# Mutations in a minibinder against a Kutzneria ABM domain-containing protein

The target is an ABM domain-containing protein from Kutzneria.

Target sequence: MILTIAEIRVRPGCDEAFVAAHRDGAGRILATPGCRSARLTRSVEDPDRFLVISEWDCPLPHEEHLSGWSAVVGEYLQAPAVVEHHTQVLHHRGEI

Starting binder sequence: MSRWRVVSVEHLRGDRGGRESNAFLVVVVRRRDGRPRRRYYVPASRVEDEDAAIRVVLAEADR

Structure prediction before any mutation:
């Protein structure tokens, strides 16, 4: 399992437009072979910073899902998006 | 003088409504003095060429 974390900073005033555009494109991430989950989070401390966090069952996550996503969100970016790939080392789950 | 060097630049192309469109330039950089690497996605519409994408990425990495 690979966890992909994309850090996205949006231009001032573009936060709502970015969220709407991402919502419209999120199905492409989940439809990509190997994708187990995807979520968009927004920083409480800086509302213009977002993380796209996704889980993959492939050893090399596919990047082609980004082509459709880029067409709808690219103009809202303040800076190049930064993407990291993490392997899970430890997972402690609380009871619910 | 950046603390990072470029490892690769790749183009991601896409379709929108059946038309070819620009997607991203994917720029990978590595610390000159270490092991860390970073992967940056630059919207292709925001830069004129690969050299412009590299300059933007290196400036961001050195912040």
């Amino acid at each position: 399992m690979i966890l992909t974390i994309a850090e996205i900073r949006v231009r001032p005033g573009c936060d709502e437009a970015f969220v709407a555009a991402h919502r419209d494109g999120a199905g492409r991430i989940l439809a990509t072979p190997g994708c187990r989950s995807a979520r968009l989070t927004r920083s409480v401390e800086d509302p213009d910073r977002f993380l796209v966090i996704s889980e993959w069952d492939c050893p090399l996550p596919h990047e082609e899902h980004l082509s459709g996503w880029s067409a709808v969100v690219g103009e809202y970016l303040q800076a190049p998006a930064v993407v990291e790939h993490h392997t899970q080392v430890l997972h402690h789950r609380g009871e619910i | 003088m950046s603390r990072w060097r470029v490892v690769s630049v790749e183009h991601l192309r896409g379709d929108r409504g059946g038309r070819e469109s620009n997607a991203f330039l994917v720029v990978v950089v590595r610390r000159r003095d270490g092991r860390p690497r970073r992967r940056y996605y630059v919207p292709a519409s925001r830069v004129e060429d690969e050299d412009a994408a590299i300059r933007v990425v290196l400036a961001e990495a050195d912040r």

All structures and binding effects described here come from computation rather than measurement.

## Isoleucine in place of Pro43

Isoleucine in place of binder Pro43 rates as a large predicted loss against the starting design, which remains the incumbent. The proline, in the binder's third strand, rests against target Gly74 and Leu77, whereas the mutant cannot be placed reliably. The compact ring may suit this spot better than a branched chain.

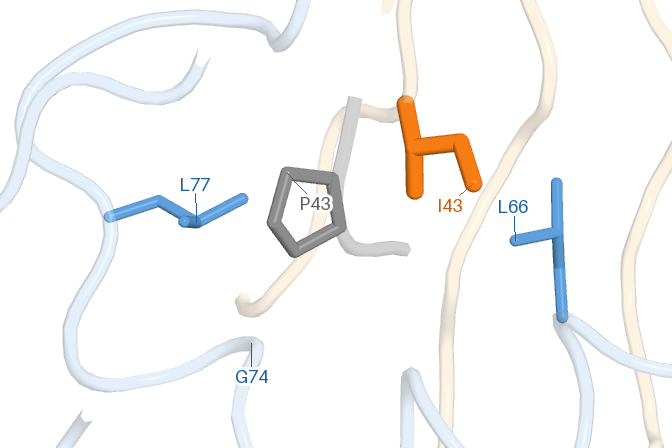
Isoleucine in place of Pro43, overlaid on the earlier pose near target Leu66, Gly74 and Leu77, with the old side chain gray, the new one orange and target residues blue. In every panel, a dashed line is a polar contact in that particular model; the text goes by what most predictions agree on, which may be fewer bonds.

## Serine in place of Gly14

The predicted effect of serine in place of binder Gly14 is neutral, and the incumbent stands. This loop glycine only grazes target Ser67. Serine also brushes target Ala71 but forms no substantial contact.

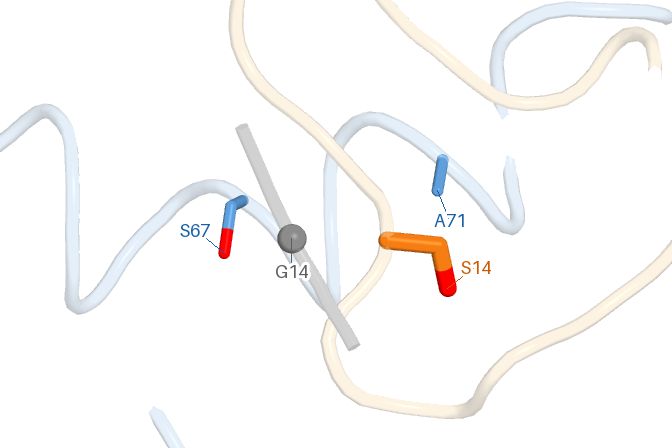
Serine in place of Gly14, with target Ser67 and Ala71.

## Arginine in place of Glu60

With arginine in place of binder Glu60, modelled binding drops sharply, and the mutation is discarded. The glutamate, on the binder's helix, forms a salt bridge with target Arg9. The mutant has no dependable pose, plausibly because charge reversal turns that attraction into repulsion.

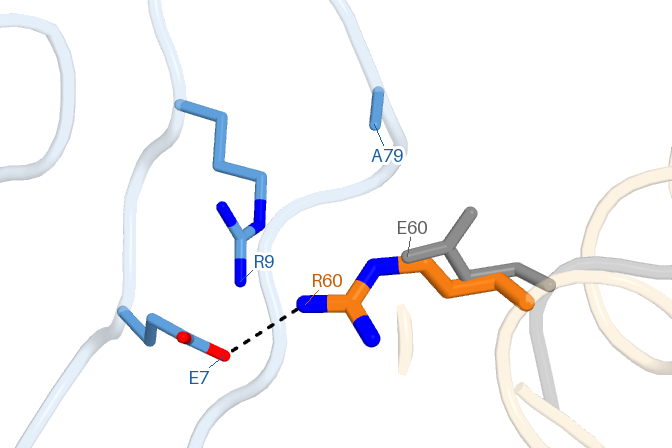
Arginine in place of Glu60, with target Glu7, Arg9 and Ala79.

## Isoleucine in place of Arg16 and tyrosine in place of Arg39

With isoleucine at binder position 16 and tyrosine at 39, predicted affinity is on a par with the incumbent, which is retained. Ile16 meets target Arg28 and Gly68, where the loop arginine had no stable contact. Tyr39 gives up a salt bridge to target Glu63, keeps the backbone hydrogen bond to target Val83, and lies against Val83 and His85. Gains and losses may cancel.

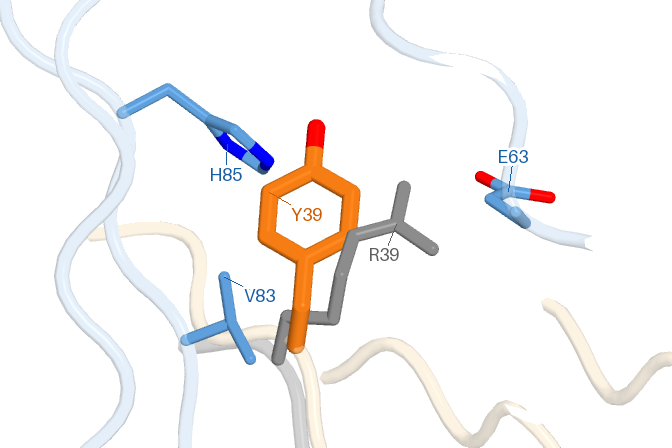
Tyrosine in place of Arg39, with target Glu63, Val83 and His85.

## Glutamine in place of Glu60 and tyrosine in place of Arg63

Glutamine at binder position 60 with tyrosine at 63 counts as a predicted loss, and neither is kept. Tyr63 removes a positive charge near target Arg9 but makes no lasting contact. Gln60 forfeits the Arg9 salt bridge and only skims target Ala79, Pro80 and Val82. The lost charge pair is a likely cause, though the mutations are not separated.

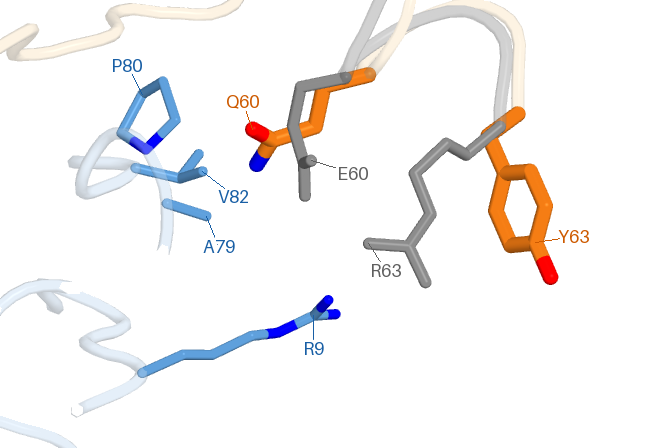
Glutamine in place of Glu60 and tyrosine in place of Arg63, with target Arg9, Ala79, Pro80 and Val82.

## Tyrosine in place of Phe24

The computed effect of tyrosine in place of binder Phe24 is neutral, leaving the incumbent unchanged. From the second strand, phenylalanine contacts Leu66, Trp69 and Ser70 on a target helix. Tyrosine retains only Ser70 but hydrogen-bonds to its backbone, apparently an even trade.

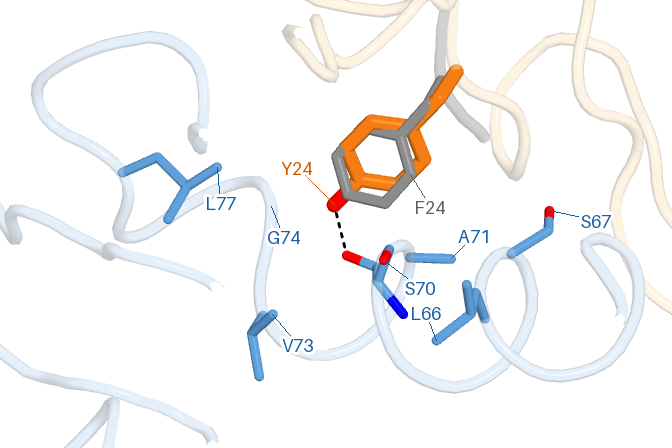
Tyrosine in place of Phe24, with target residues including Leu66, Ser70 and Val73.

## Glycine in place of Ala23

With glycine in place of binder Ala23, modelled binding rises, and this mutant becomes the incumbent. The loop alanine sits against target Ser67, whereas glycine makes a backbone hydrogen bond to target Ser70. Removing the methyl group may let the main chain approach the helix more favorably.

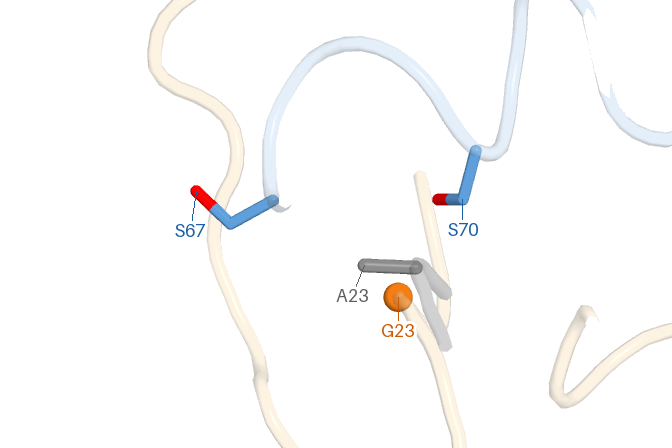
Glycine in place of Ala23, with target Ser67 and Ser70.

## Tryptophan in place of Arg46

With tryptophan in place of binder Arg46, the design gains predicted affinity and becomes the incumbent, carrying Gly23 forward. The loop arginine hydrogen-bonds to the backbone of target Gly74 and Leu77, but lies near the like charge of target Arg11. Tryptophan covers target Leu77, Ala79 and Pro80. Both relief of repulsion and burial of this nonpolar loop probably contribute.

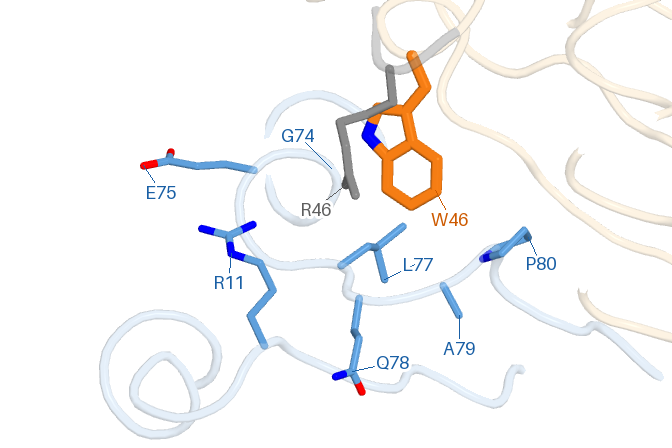
Tryptophan in place of Arg46, with target residues including Arg11, Leu77, Ala79 and Pro80.

## Leucine in place of Pro43

Leucine in place of binder Pro43 rates as a predicted loss and is not adopted. It still touches target Gly74 but loses Leu77. Together with the isoleucine result, this suggests that proline's shape or backbone constraint matters more than hydrophobic bulk.

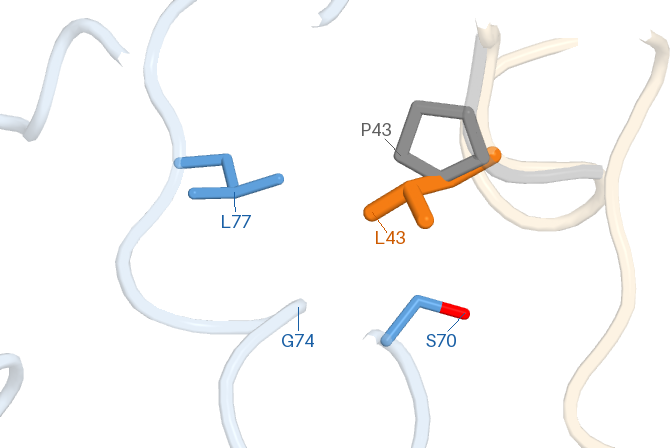
Leucine in place of Pro43, with target Ser70, Gly74 and Leu77.

## Glutamate in place of Tyr41

The predicted effect of glutamate in place of binder Tyr41 is strongly detrimental, so the incumbent stands. There, this third-strand tyrosine hydrogen-bonds to target Glu63 and lies against Glu63, Leu66 and Val83. Glutamate keeps only the Val83 contact and the backbone hydrogen bond to target Ala81. An acid seems poorly suited to a largely nonpolar site bordered by another acid.

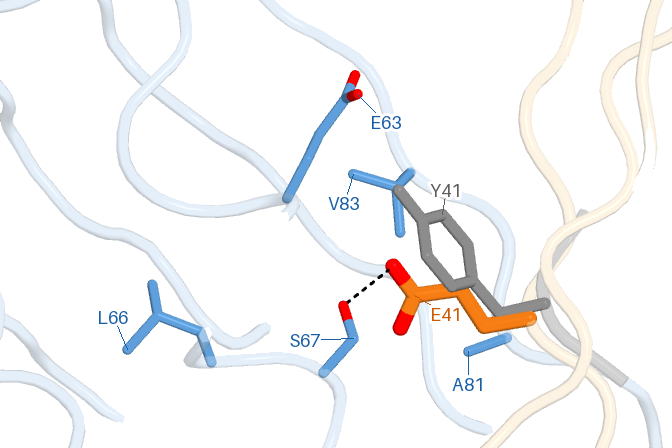
Glutamate in place of Tyr41, with target residues including Glu63, Leu66, Ala81 and Val83.

## Aspartate in place of Tyr40 and phenylalanine in place of Tyr41

With aspartate at binder position 40 and phenylalanine at 41, modelled binding falls steeply, and both are dropped. No trustworthy complex emerges. Aspartate removes the ring that covers target Pro80 and Val82, while phenylalanine removes the hydroxyl that bonds to target Glu63. Either change could contribute.

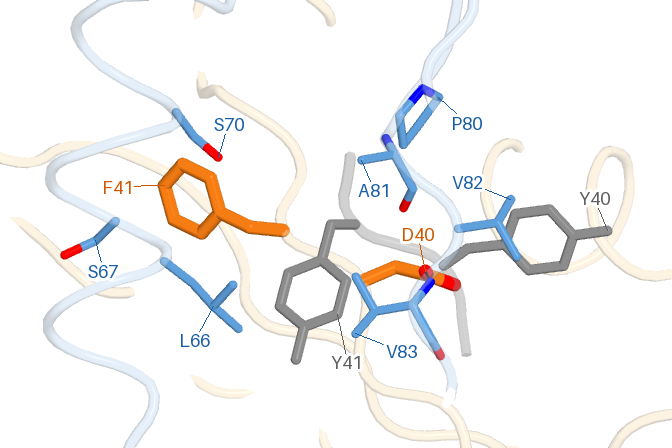
Aspartate in place of Tyr40 and phenylalanine in place of Tyr41, with target residues including Leu66, Pro80, Val82 and Val83.

## Glutamine in place of Gly14

With glutamine in place of binder Gly14, predicted affinity falls far below that of the incumbent, which is retained. Glutamine still only grazes target Ser67, so its own contacts do not explain the result. The pose shifts, however, and binder Phe24, Tyr41 and Pro43 lose contact with target Ser70, Val83 and Leu77, respectively, despite some new contacts. Since serine is tolerated, the loop may accept only small residues here.

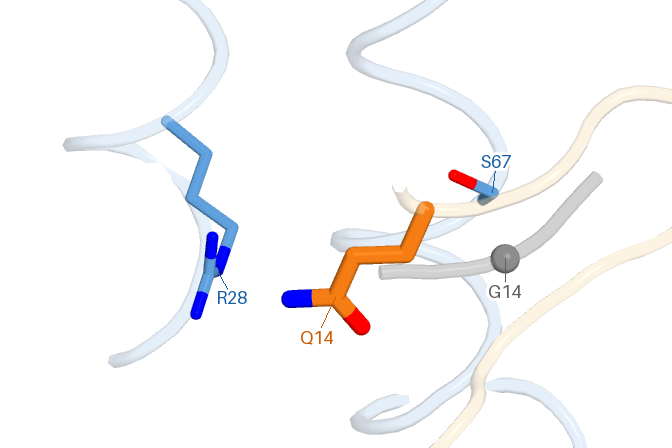
Glutamine in place of Gly14, with target Arg28 and Ser67.

## Phenylalanine in place of Val42 and arginine in place of Trp46

Phenylalanine at binder position 42 with arginine at 46 counts as a predicted loss, and the incumbent stays. Phe42 touches target Pro80 as valine does. Arg46 regains its backbone hydrogen bonds but surrenders tryptophan's nonpolar contacts and again approaches target Arg11. The earlier single mutation at 46 suggests that this reversal is responsible, at least in part.

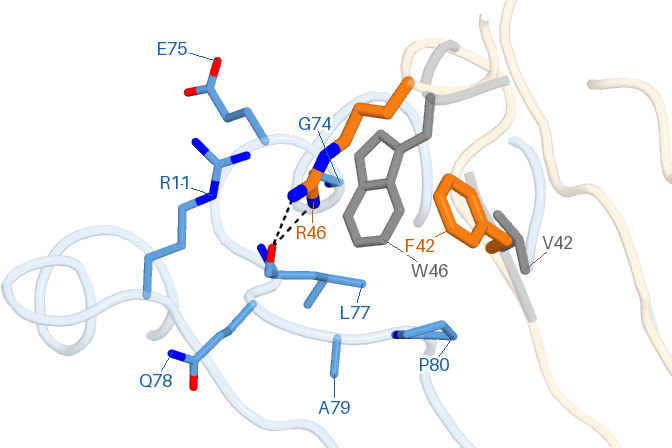
Phenylalanine in place of Val42 and arginine in place of Trp46, with target residues including Arg11, Leu77, Ala79 and Pro80.

## Isoleucine in place of Tyr40

The computed effect of isoleucine in place of binder Tyr40 is strongly detrimental, and tyrosine is kept. Isoleucine reaches target Pro80 but not Val82. A broad ring appears necessary to span both.

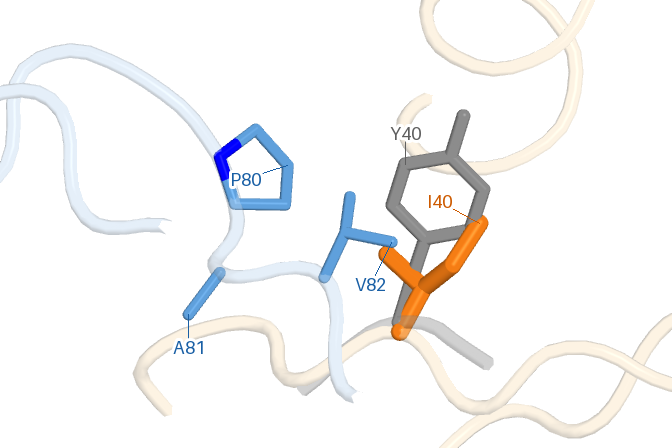
Isoleucine in place of Tyr40, with target Pro80, Ala81 and Val82.

## Tyrosine in place of Trp46

With tyrosine in place of binder Trp46, modelled binding drops sharply, and the incumbent holds. Tyrosine contacts target Leu77 and hydrogen-bonds to its backbone, but leaves Ala79 and Pro80 uncovered. Binder Leu12 also loses target Glu63. The larger indole probably fits better, although coverage alone does not explain why this mutant fares worse than the one restoring arginine.

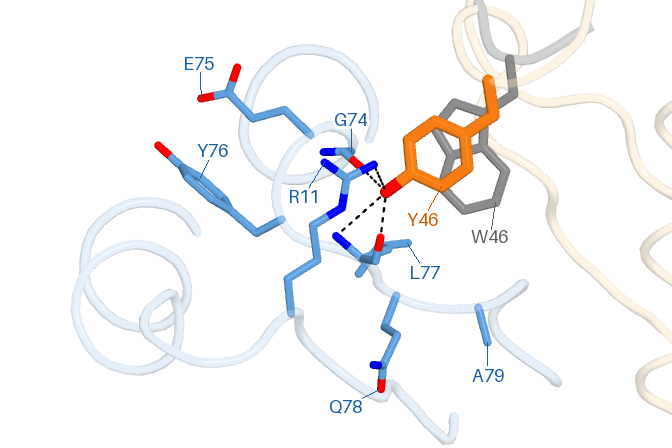
Tyrosine in place of Trp46, with target residues including Arg11, Gly74, Leu77 and Ala79.

## Phenylalanine in place of Tyr41

With phenylalanine alone in place of binder Tyr41, the design loses predicted affinity and is set aside. The ring keeps target Leu66 and gains Ser70, but loses Val83 and Glu63, including the hydrogen bond. The hydroxyl thus seems to help position the ring. The loss is milder than with glutamate, or with Asp40 added, which also implicates that aspartate.

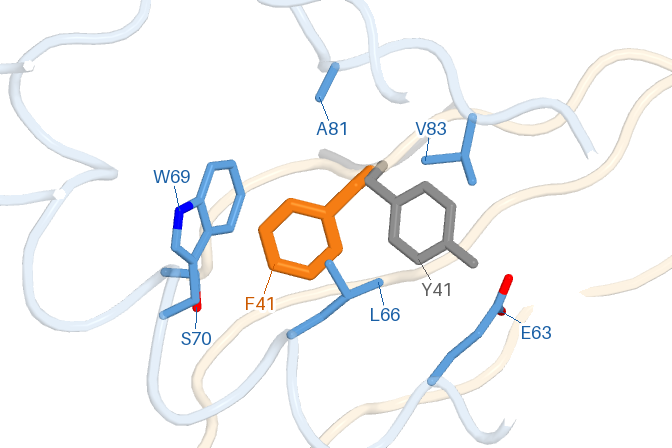
Phenylalanine in place of Tyr41, with target residues including Glu63, Leu66, Ser70 and Val83.

## Alanine in place of Phe24 and leucine in place of Glu60

Alanine at binder position 24 with leucine at 60 rates as a large predicted loss, and neither is kept. The mutant finds no credible placement. It lacks both the ring against target Leu66, Trp69 and Ser70 and the charge that pairs with target Arg9, and the two effects cannot be separated.

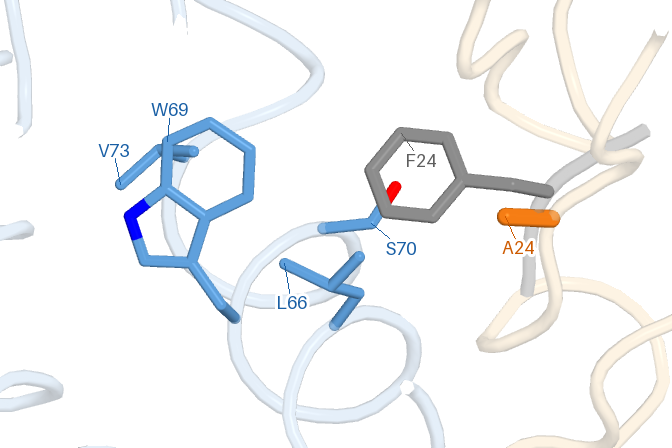
Alanine in place of Phe24, with target Leu66, Trp69, Ser70 and Val73.

## Arginine in place of Glu10 and aspartate in place of Glu60

The predicted effect of arginine at binder position 10 with aspartate at 60 is favorable, making this mutant the incumbent. Arg10, in the first strand, forms a salt bridge with target Glu63, where glutamate had no stable contact. The shorter Asp60 preserves the bridge to target Arg9 and adds contact with Pro80. Elsewhere, binder Asp15 pairs with target Arg28 and Trp46 bonds to the backbone of target Gly74, while binder Val42 loses Pro80. Better charge matching is a plausible explanation, but neither mutation can be credited alone.

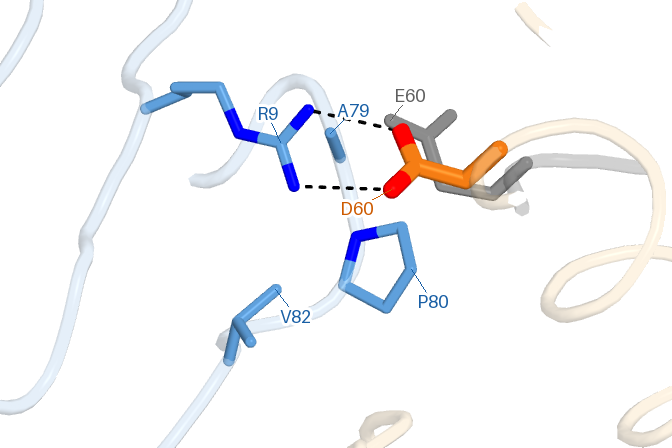
Aspartate in place of Glu60, with target Arg9, Ala79, Pro80 and Val82.

## Arginine in place of Asp15 and arginine in place of Trp46

With arginine at binder positions 15 and 46, modelled binding falls steeply, and the incumbent is retained. Arg15 loses aspartate's salt bridge to target Arg28, its backbone hydrogen bond to Ser67 and its contacts with Ser67 and Gly68. The binder adopts another pose, with Arg46 bonding to the backbone of target Pro61. Repulsion from target arginines and loss of the indole may both contribute.

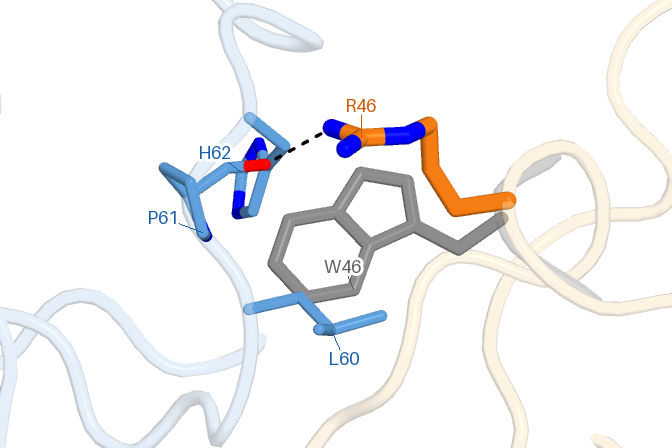
Arginine in place of Trp46, with the old binder overlaid on the new pose near target Leu60, Pro61 and His62.

## The best design and the target's preferences

The best design carries Arg10, Gly23, Trp46 and Asp60. Its interface is modelled with confidence, and its predicted binding is far better than that of the starting design.

Final binder sequence: MSRWRVVSVRHLRGDRGGRESNGFLVVVVRRRDGRPRRRYYVPASWVEDEDAAIRVVLADADR

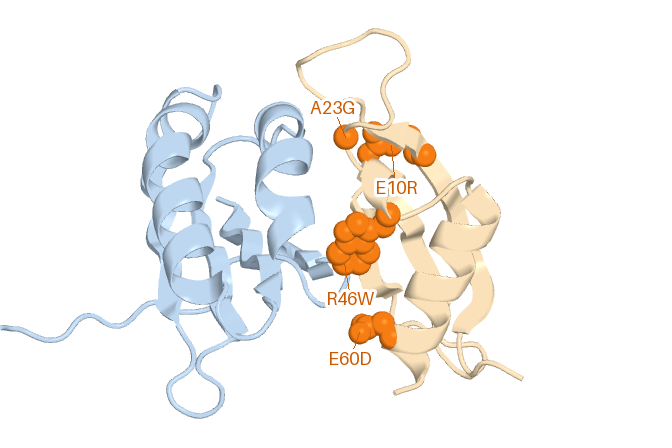
The final complex, with the target pale blue, the binder pale orange and side chains that differ from the start as orange spheres.

The predictions favor a binder strand that pairs with the backbone of target Ala81 and Val83 and presents two tyrosines: Tyr40 over target Pro80 and Val82, and Tyr41 between target Glu63, Leu66 and Val83. Binder Pro43 suits target Gly74 and Leu77, and Trp46 suits the loop at target Leu77, Ala79 and Pro80. Against the target helix, the models prefer glycine at binder position 23 and accept either phenylalanine or tyrosine at 24.

Around this core, the predictions favor complementary charges, most clearly an acid at binder position 60 facing target Arg9. Binder Arg10 opposite target Glu63 and Asp15 opposite target Arg28 fit the same pattern, though neither is tested alone. The models disfavor positive charge beside the target's arginines, an acid at binder position 41, smaller replacements for the aromatic residues at 40, 41 and 46, branched chains at 43, and a long side chain at 14.